Engineer: The target is a type 11 methyltransferase from the unclassified Parcubacteria group: MEQILFDAEKLVGKLEIQPGQTVADLSGFITLSCAKRVGAGGTVYALDVLSESLEVIATKAREQQLFNVKPIRANLEKPNGSTLPDDSCDWVIVSNILFQSDQQEIIIQEATRIAKSKGNIVIIDWYPEKMIIASGHYPVASAQVKAMAEKCGVHAKTEFECDPYHYAIVFEK

The starting minibinder is: GLSEETKNFIFLQVSSFYMAGLRKFAIKHGAGKPLEEMTGEQKEKFAKDLAEHVKRVLKVVEEELKK

The two are predicted to dock like this:
């Protein structure tokens, strides 16, 4: 059993992100993997509320000569919190964020807003039964995520096991 | 000793929930902005919430290790 941790490279390899595309990584978690995938002609917005996390991402990107990473300090728990325009991103990645927040619908609404028409929204979070630290957090089953996305007018097109602890759902706008 | 699977599981839980706490408290206290822009009061409130959160995470890890 060589790998049981969430692996950004394996996740990005399963997504059909194409060179030249625009990605918003709302967690900052797979930013560098996405930046390599979209190439110099594409763009990755790395969003986080923590300036220190964005600085680490920017430093790592520079060290790897990835010049297509654009950090944005953002509060995703409020409307328009990403500061990105409507319909601007081919891919919007929401990874390991929903379990942290009691504003899950607002976060999903923001992801939907910035996704292009026919763009993809990817939501990755903990299987609730795999969280050993549930107190003070907001476990959310994949069925609950799909229900909230339906309220935003988007529908799941596929769902898979990201790793033994996390589901992944791909929505099309 | 702990298996590699158990070590990796605990690490994943700890890293995920530590980051969750940082983001939650940054939103709550305005602490996500650059350090030079934070007041001493903001830093203190952030540190108190973070310390309590870390204690909770360690308690859960201790319970898991008893299994």
């Amino acid at each position: 059993m060589e790998q049981i941790l969430f692996d950004a490279e394996k996740l990005v390899g399963k997504l059909e992100i194409q060179p030249g595309q625009t990605v918003a990584d709302l967690s900052g978690f797979i930013t560098l993997s996405c930046a390599k995938r979209v190439g110099a002609g594409g763009t990755v917005y790395a969003l986080d509320v923590l300036s220190e996390s964005l600085e680490v991402i920017a430093t790592k990107a520079r060290e790897q000569q990835l010049f297509n990473v654009k950090p944005i300090r953002a509060n995703l728990e409020k409307p328009n919190g990403s500061t990105l325009p409507d319909d601007s991103c081919d891919w919007v990645i929401v990874s390991n964020i929903l379990f942290q927040s009691d504003q899950q619908e607002i976060i999903i609404q923001e992801a939907t807003r910035i996704a292009k028409s026919k763009g993809n929204i990817v939501i990755i979070d903990w299987y609730p039964e795999k969280m050993i630290i549930a107190s003070g957090h907001y476990p959310v089953a994949s069925a609950q995520v799909k229900a909230m996305a339906e309220k935003c007018g988007v529908h799941a097109k596929t769902e898979f096991e990201c790793d033994p602890y996390h589901y992944a759902i791909v929505f099309e706008k | 000793g702990l298996s590699e699977e158990t070590k990796n599981f605990i690490f994943l839980q700890v890293s995920s929930f530590y980051m969750a706490g940082l983001r939650k408290f940054a939103i709550k206290h305005g602490a996500g902005k650059p350090l030079e822009e934070m007041t001493g009061e903001q830093k203190e409130k952030f540190a108190k919430d973070l310390a309590e959160h870390v204690k909770r995470v360690l308690k859960v890890v201790e319970e898991e290790l008893k299994k």

Analyst: Every structure and binding outcome here comes from computation rather than experiment.

Engineer: The first trial makes R23->D and K24->M in the binder's first helix. R23 forms a salt bridge with target D48 and touches V49 and L50; K24 hydrogen-bonds to the target's G136 backbone. Does this variant hold on more tightly?

Analyst: Seemingly not; its predicted grip loosens, and it has no reliable placement. Aspartate may repel D48, though K24 changes too. The start remains the working design.

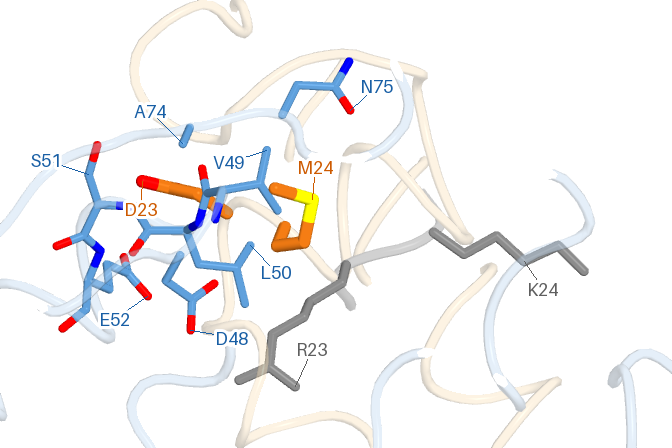
R23->D and K24->M overlaid on the earlier pose near target D48, V49 and L50, with old side chains gray, new ones orange and target residues blue. Each close-up shows one of several predicted models, with close polar atoms joined by dashes; a bond that most other predictions lack is treated as absent in the text.

Engineer: F9->N replaces a ring lying against target I132 and Y165, and R23->L replaces D48's partner. In which direction do they push binding?

Analyst: Downward, by prediction, with the pose uncertain. Losing aromatic packing, the salt bridge or both could explain it. Neither is kept.

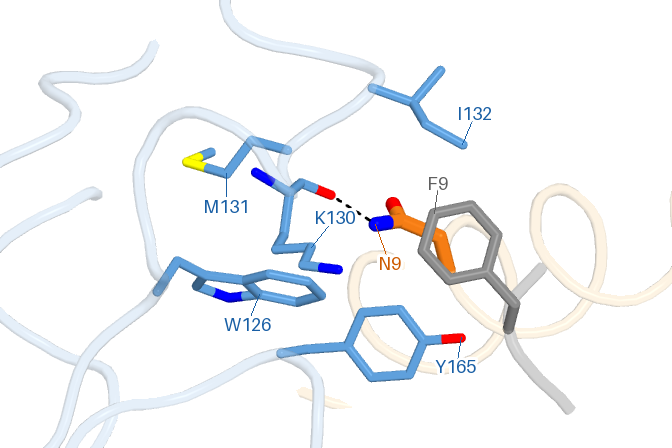
F9->N beside target I132 and Y165.

Engineer: F9->Y alters the same ring, while S16->R replaces a serine touching target W126. Is that deleterious?

Analyst: No, it is predicted to be neutral, and the working design stands. Y9 keeps its packing and hydrogen-bonds to the target's K130 backbone, and R16 also reaches target N96. Binder G32 loses its hydrogen bonds to target S51, perhaps offsetting those gains.

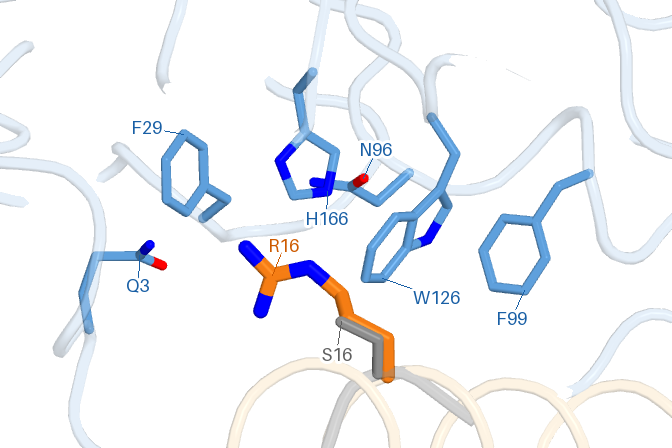
S16->R near target N96 and W126.

Engineer: R23->E reverses the charge facing D48, and I27->M changes a contact with target V49, N75 and E77. Do they strengthen binding?

Analyst: No, modelled binding gets weaker, so both are dropped. The new contacts are uncertain, but repulsion from D48 is plausible.

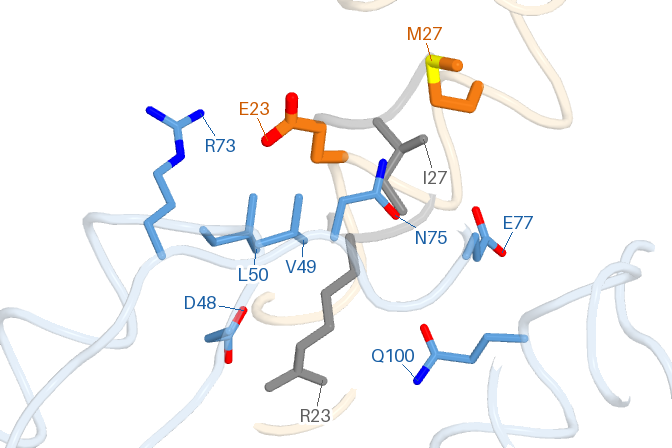
R23->E and I27->M near target D48, V49, N75 and E77.

Engineer: K24->Y replaces the lysine bonded to target G136, and G32->H a loop glycine whose backbone bonds to target S51. Is complex formation favoured or disfavoured?

Analyst: Disfavoured in the prediction, which finds no dependable arrangement. The loop may need glycine's flexibility, although either mutation could be responsible. Both are discarded.

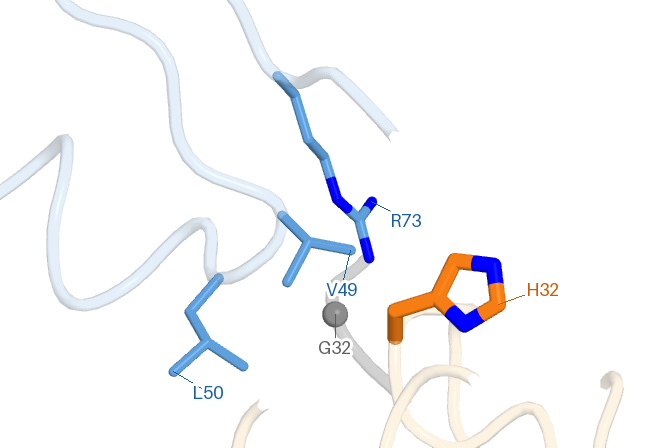
G32->H near target V49, L50 and R73.

Engineer: Binder A20 rests against target F99 and Q100, and binder L22 against L50. What would you anticipate from A20->P with L22->F?

Analyst: A predicted decline, so neither stays. The binder's position is unresolved, but proline lacks a backbone amide hydrogen and may disrupt the first helix.

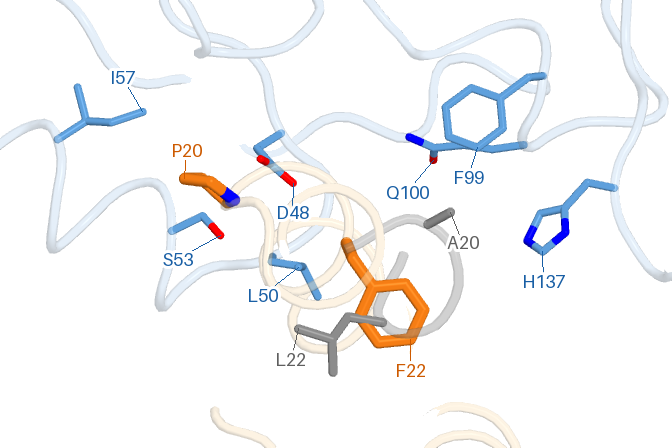
A20->P and L22->F overlaid on the earlier pose near target L50, F99 and Q100.

Engineer: Next come Q13->M and F17->L. Q13 touches target W126 and I132 and bonds to the K130 and I132 backbones; F17 contacts target F99, M131, I133 and H137. Is the grip tighter?

Analyst: Seemingly yes, as modelled, and both enter the working design. M13 trades the hydrogen bonds for packing against target W126, M131 and I132, while L17 retains only H137. Methionine may suit that hydrophobic patch, but the contacts don't clearly explain the gain.

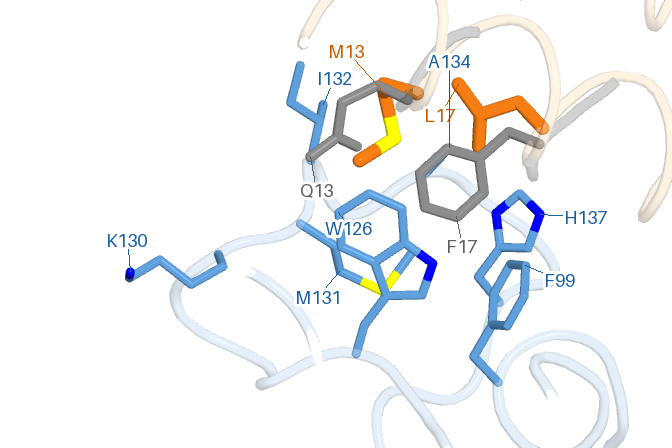
Q13->M and F17->L near target W126, M131, I132 and H137.

Engineer: M13->N puts a polar residue at that patch, and K33->N changes a loop residue grazing target S51 and R73. Which way does binding move?

Analyst: Sharply upward in the prediction, and both are carried forward. N13 touches target I132 and hydrogen-bonds to its backbone; N33 only brushes S51 and E52. Binder S16 gains a hydrogen bond to target W126 and contact with F99, and L17 reaches target A134, though some contacts elsewhere disappear. Glutamine also bonded to I132, so the shorter amide may seat the helix better, but neither mutation is tested alone.

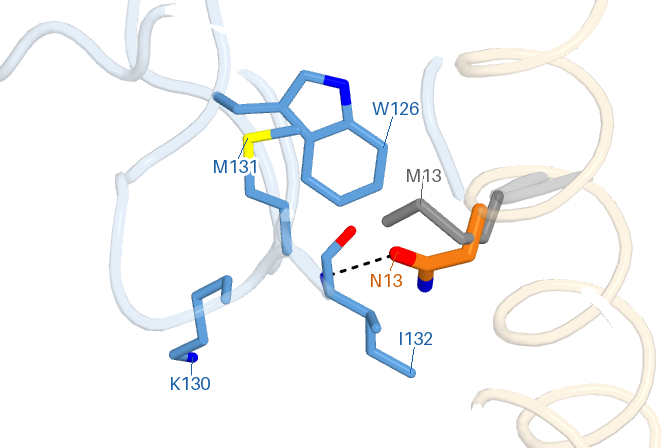
M13->N beside target W126, M131 and I132.

Engineer: R23->E again replaces D48's partner, now with N33->H at that glancing loop contact. Is the pair deleterious?

Analyst: Yes, severely so by prediction, leaving no trustworthy pose. Like charges facing each other are again a likely cause. The working design is unchanged.

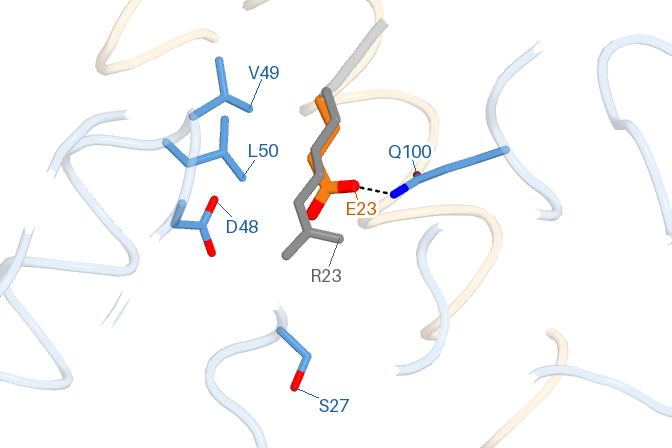
R23->E near target D48, V49 and L50.

Engineer: E5->D shortens a side chain skimming target Y165, and R23->M removes the charge beside D48. Does binding strengthen?

Analyst: No, computed binding gets much weaker, and both are rejected. D5 still skims Y165, but M23 leaves target D48, V49 and L50 for Q100. Binder A20 gains a hydrogen bond to Q100, while S16 loses its bond to W126. This suggests that a long, uncharged chain cannot replace arginine.

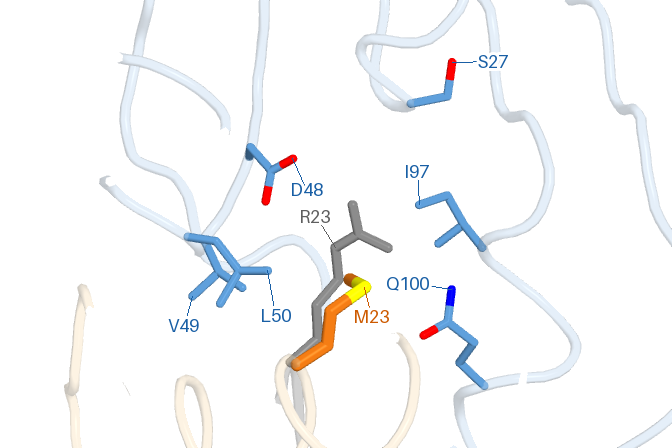
R23->M near target D48 and Q100.

Engineer: N13->G removes the amide bonded to target I132, and L22->I reshapes the contact with target L50. Is complex formation favoured?

Analyst: Strongly disfavoured in the model, with no settled placement, so neither is retained. Glycine may cost both the hydrogen bond and helix stability, though isoleucine could contribute.

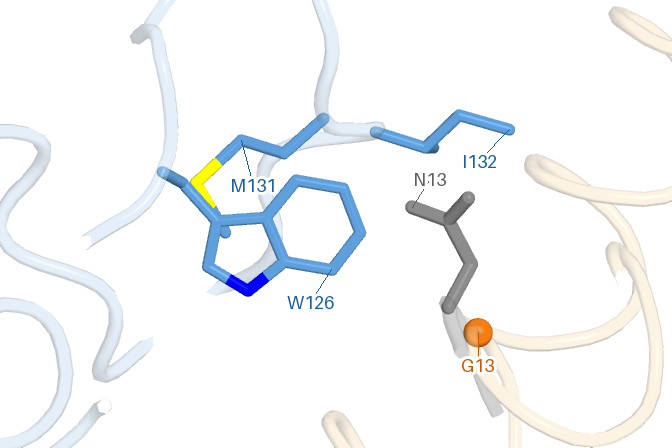
N13->G overlaid on the earlier pose beside target W126, M131 and I132.

Engineer: What would you expect from L22->A, facing target L50, with V60->T, a second-helix position touching target I132?

Analyst: A decline in predicted binding; the working design stays. Both contacts persist, but binder L17 loses target H137. Smaller alanine and more polar threonine may cover these hydrophobic partners less well.

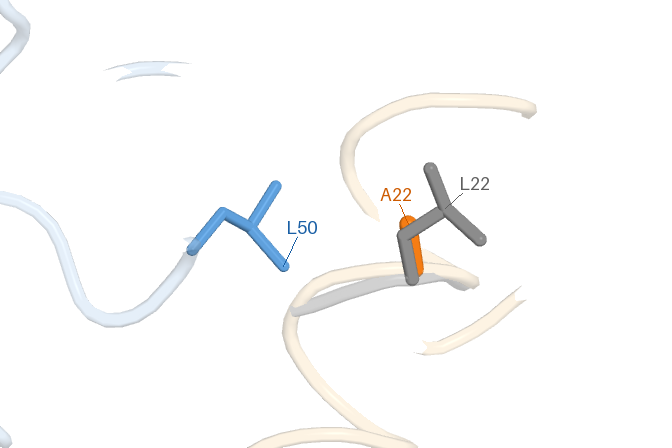
L22->A beside target L50.

Engineer: A31->T changes a loop residue whose backbone bonds to target R73, and V60->I enlarges the side chain against I132. Does this variant hold more tightly?

Analyst: Seemingly not; its predicted grip stays similar, and neither is adopted. I60 still meets I132, and T31 only grazes target V49 and R73. A new bond from binder K24 to the target's Q100 backbone may compensate.

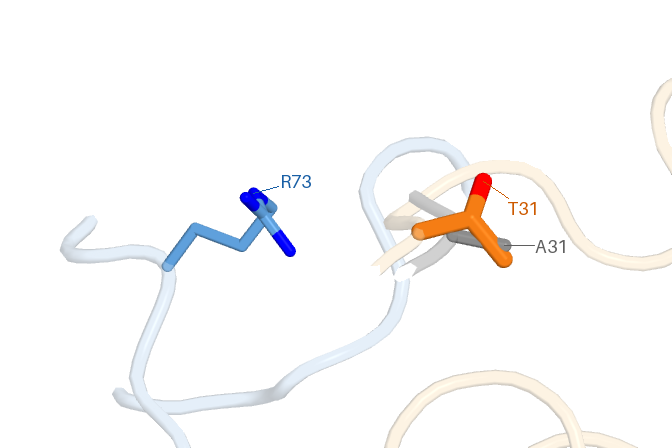
A31->T beside target R73.

Engineer: F9->W enlarges the ring against target I132 and Y165, and A26->V adds bulk against target V49. Where do they push binding?

Analyst: Far downward, as computed, so both are dropped. Each keeps its partners, and W9 bonds to the target's K130 backbone, but binder S16 and G32 lose their bonds to W126 and S51. Extra bulk at either site may shift the helix.

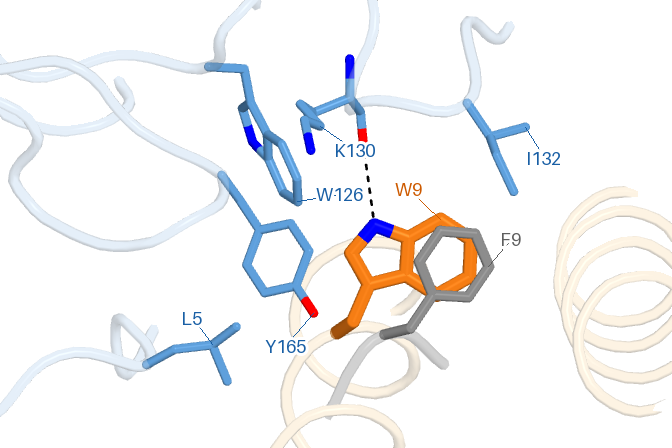
F9->W near target K130, I132 and Y165.

Engineer: E5->Q neutralizes the residue skimming target Y165, and I27->V trims the one against target V49, N75 and E77. Is that harmful?

Analyst: No, the prediction is neutral, and the working design stands. The Q5 backbone bonds to Y165, while V27 loses only E77, suggesting that these contacts are minor or offset each other.

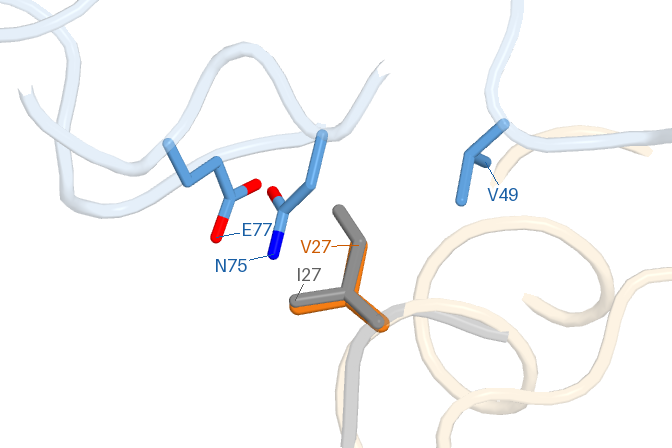
I27->V near target V49, N75 and E77.

Engineer: L17->F restores a ring where leucine touches target A134 and H137, and Y18->F changes a residue with no steady partner. Do they strengthen binding?

Analyst: Yes, predicted binding strengthens, and both join the working design. F17 keeps A134 but not H137, F18 meets target M1, and binder A20 gains contact with F99. Removing tyrosine's hydroxyl may favor packing against methionine, though the credit could belong to either mutation.

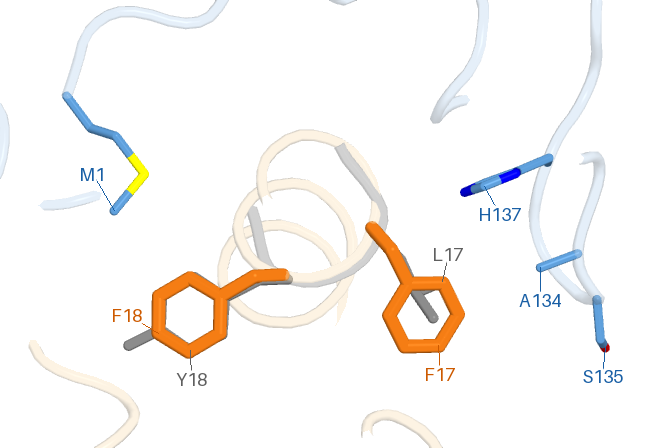
L17->F and Y18->F near target M1, A134 and H137.

Engineer: Which design is best overall?

Analyst: This one, predicted to bind far better than the start, with the net mutations Q13->N, Y18->F and K33->N: GLSEETKNFIFLNVSSFFMAGLRKFAIKHGAGNPLEEMTGEQKEKFAKDLAEHVKRVLKVVEEELKK

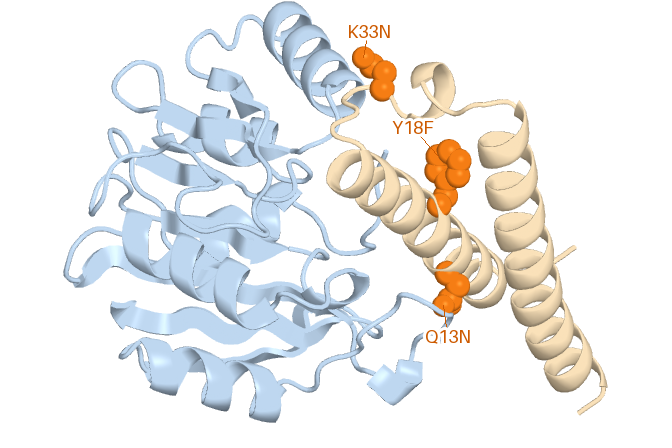
The final complex, with the target pale blue, the binder pale orange and side chains differing from the start as orange spheres.

Engineer: What does this target want from a binder?

Analyst: The predictions favor arginine at binder position 23 for target D48, asparagine at 13 for the I132 backbone, and a seating that lets binder S16 hydrogen-bond to W126. Around these, they favor hydrophobic packing: binder F9 against target I132 and Y165, F17 against A134, F18 against M1, and L22 against L50. Binder positions 27 and 60 appear to accept valine or isoleucine, while the best design keeps A20, A26 and G32 small.

Because mutations come in pairs, these preferences are inferences. The predictions argue most consistently against replacing R23 with acidic or hydrophobic residues, and also caution against proline or glycine at the helix's contact positions and against enlarging positions 9 and 26 together.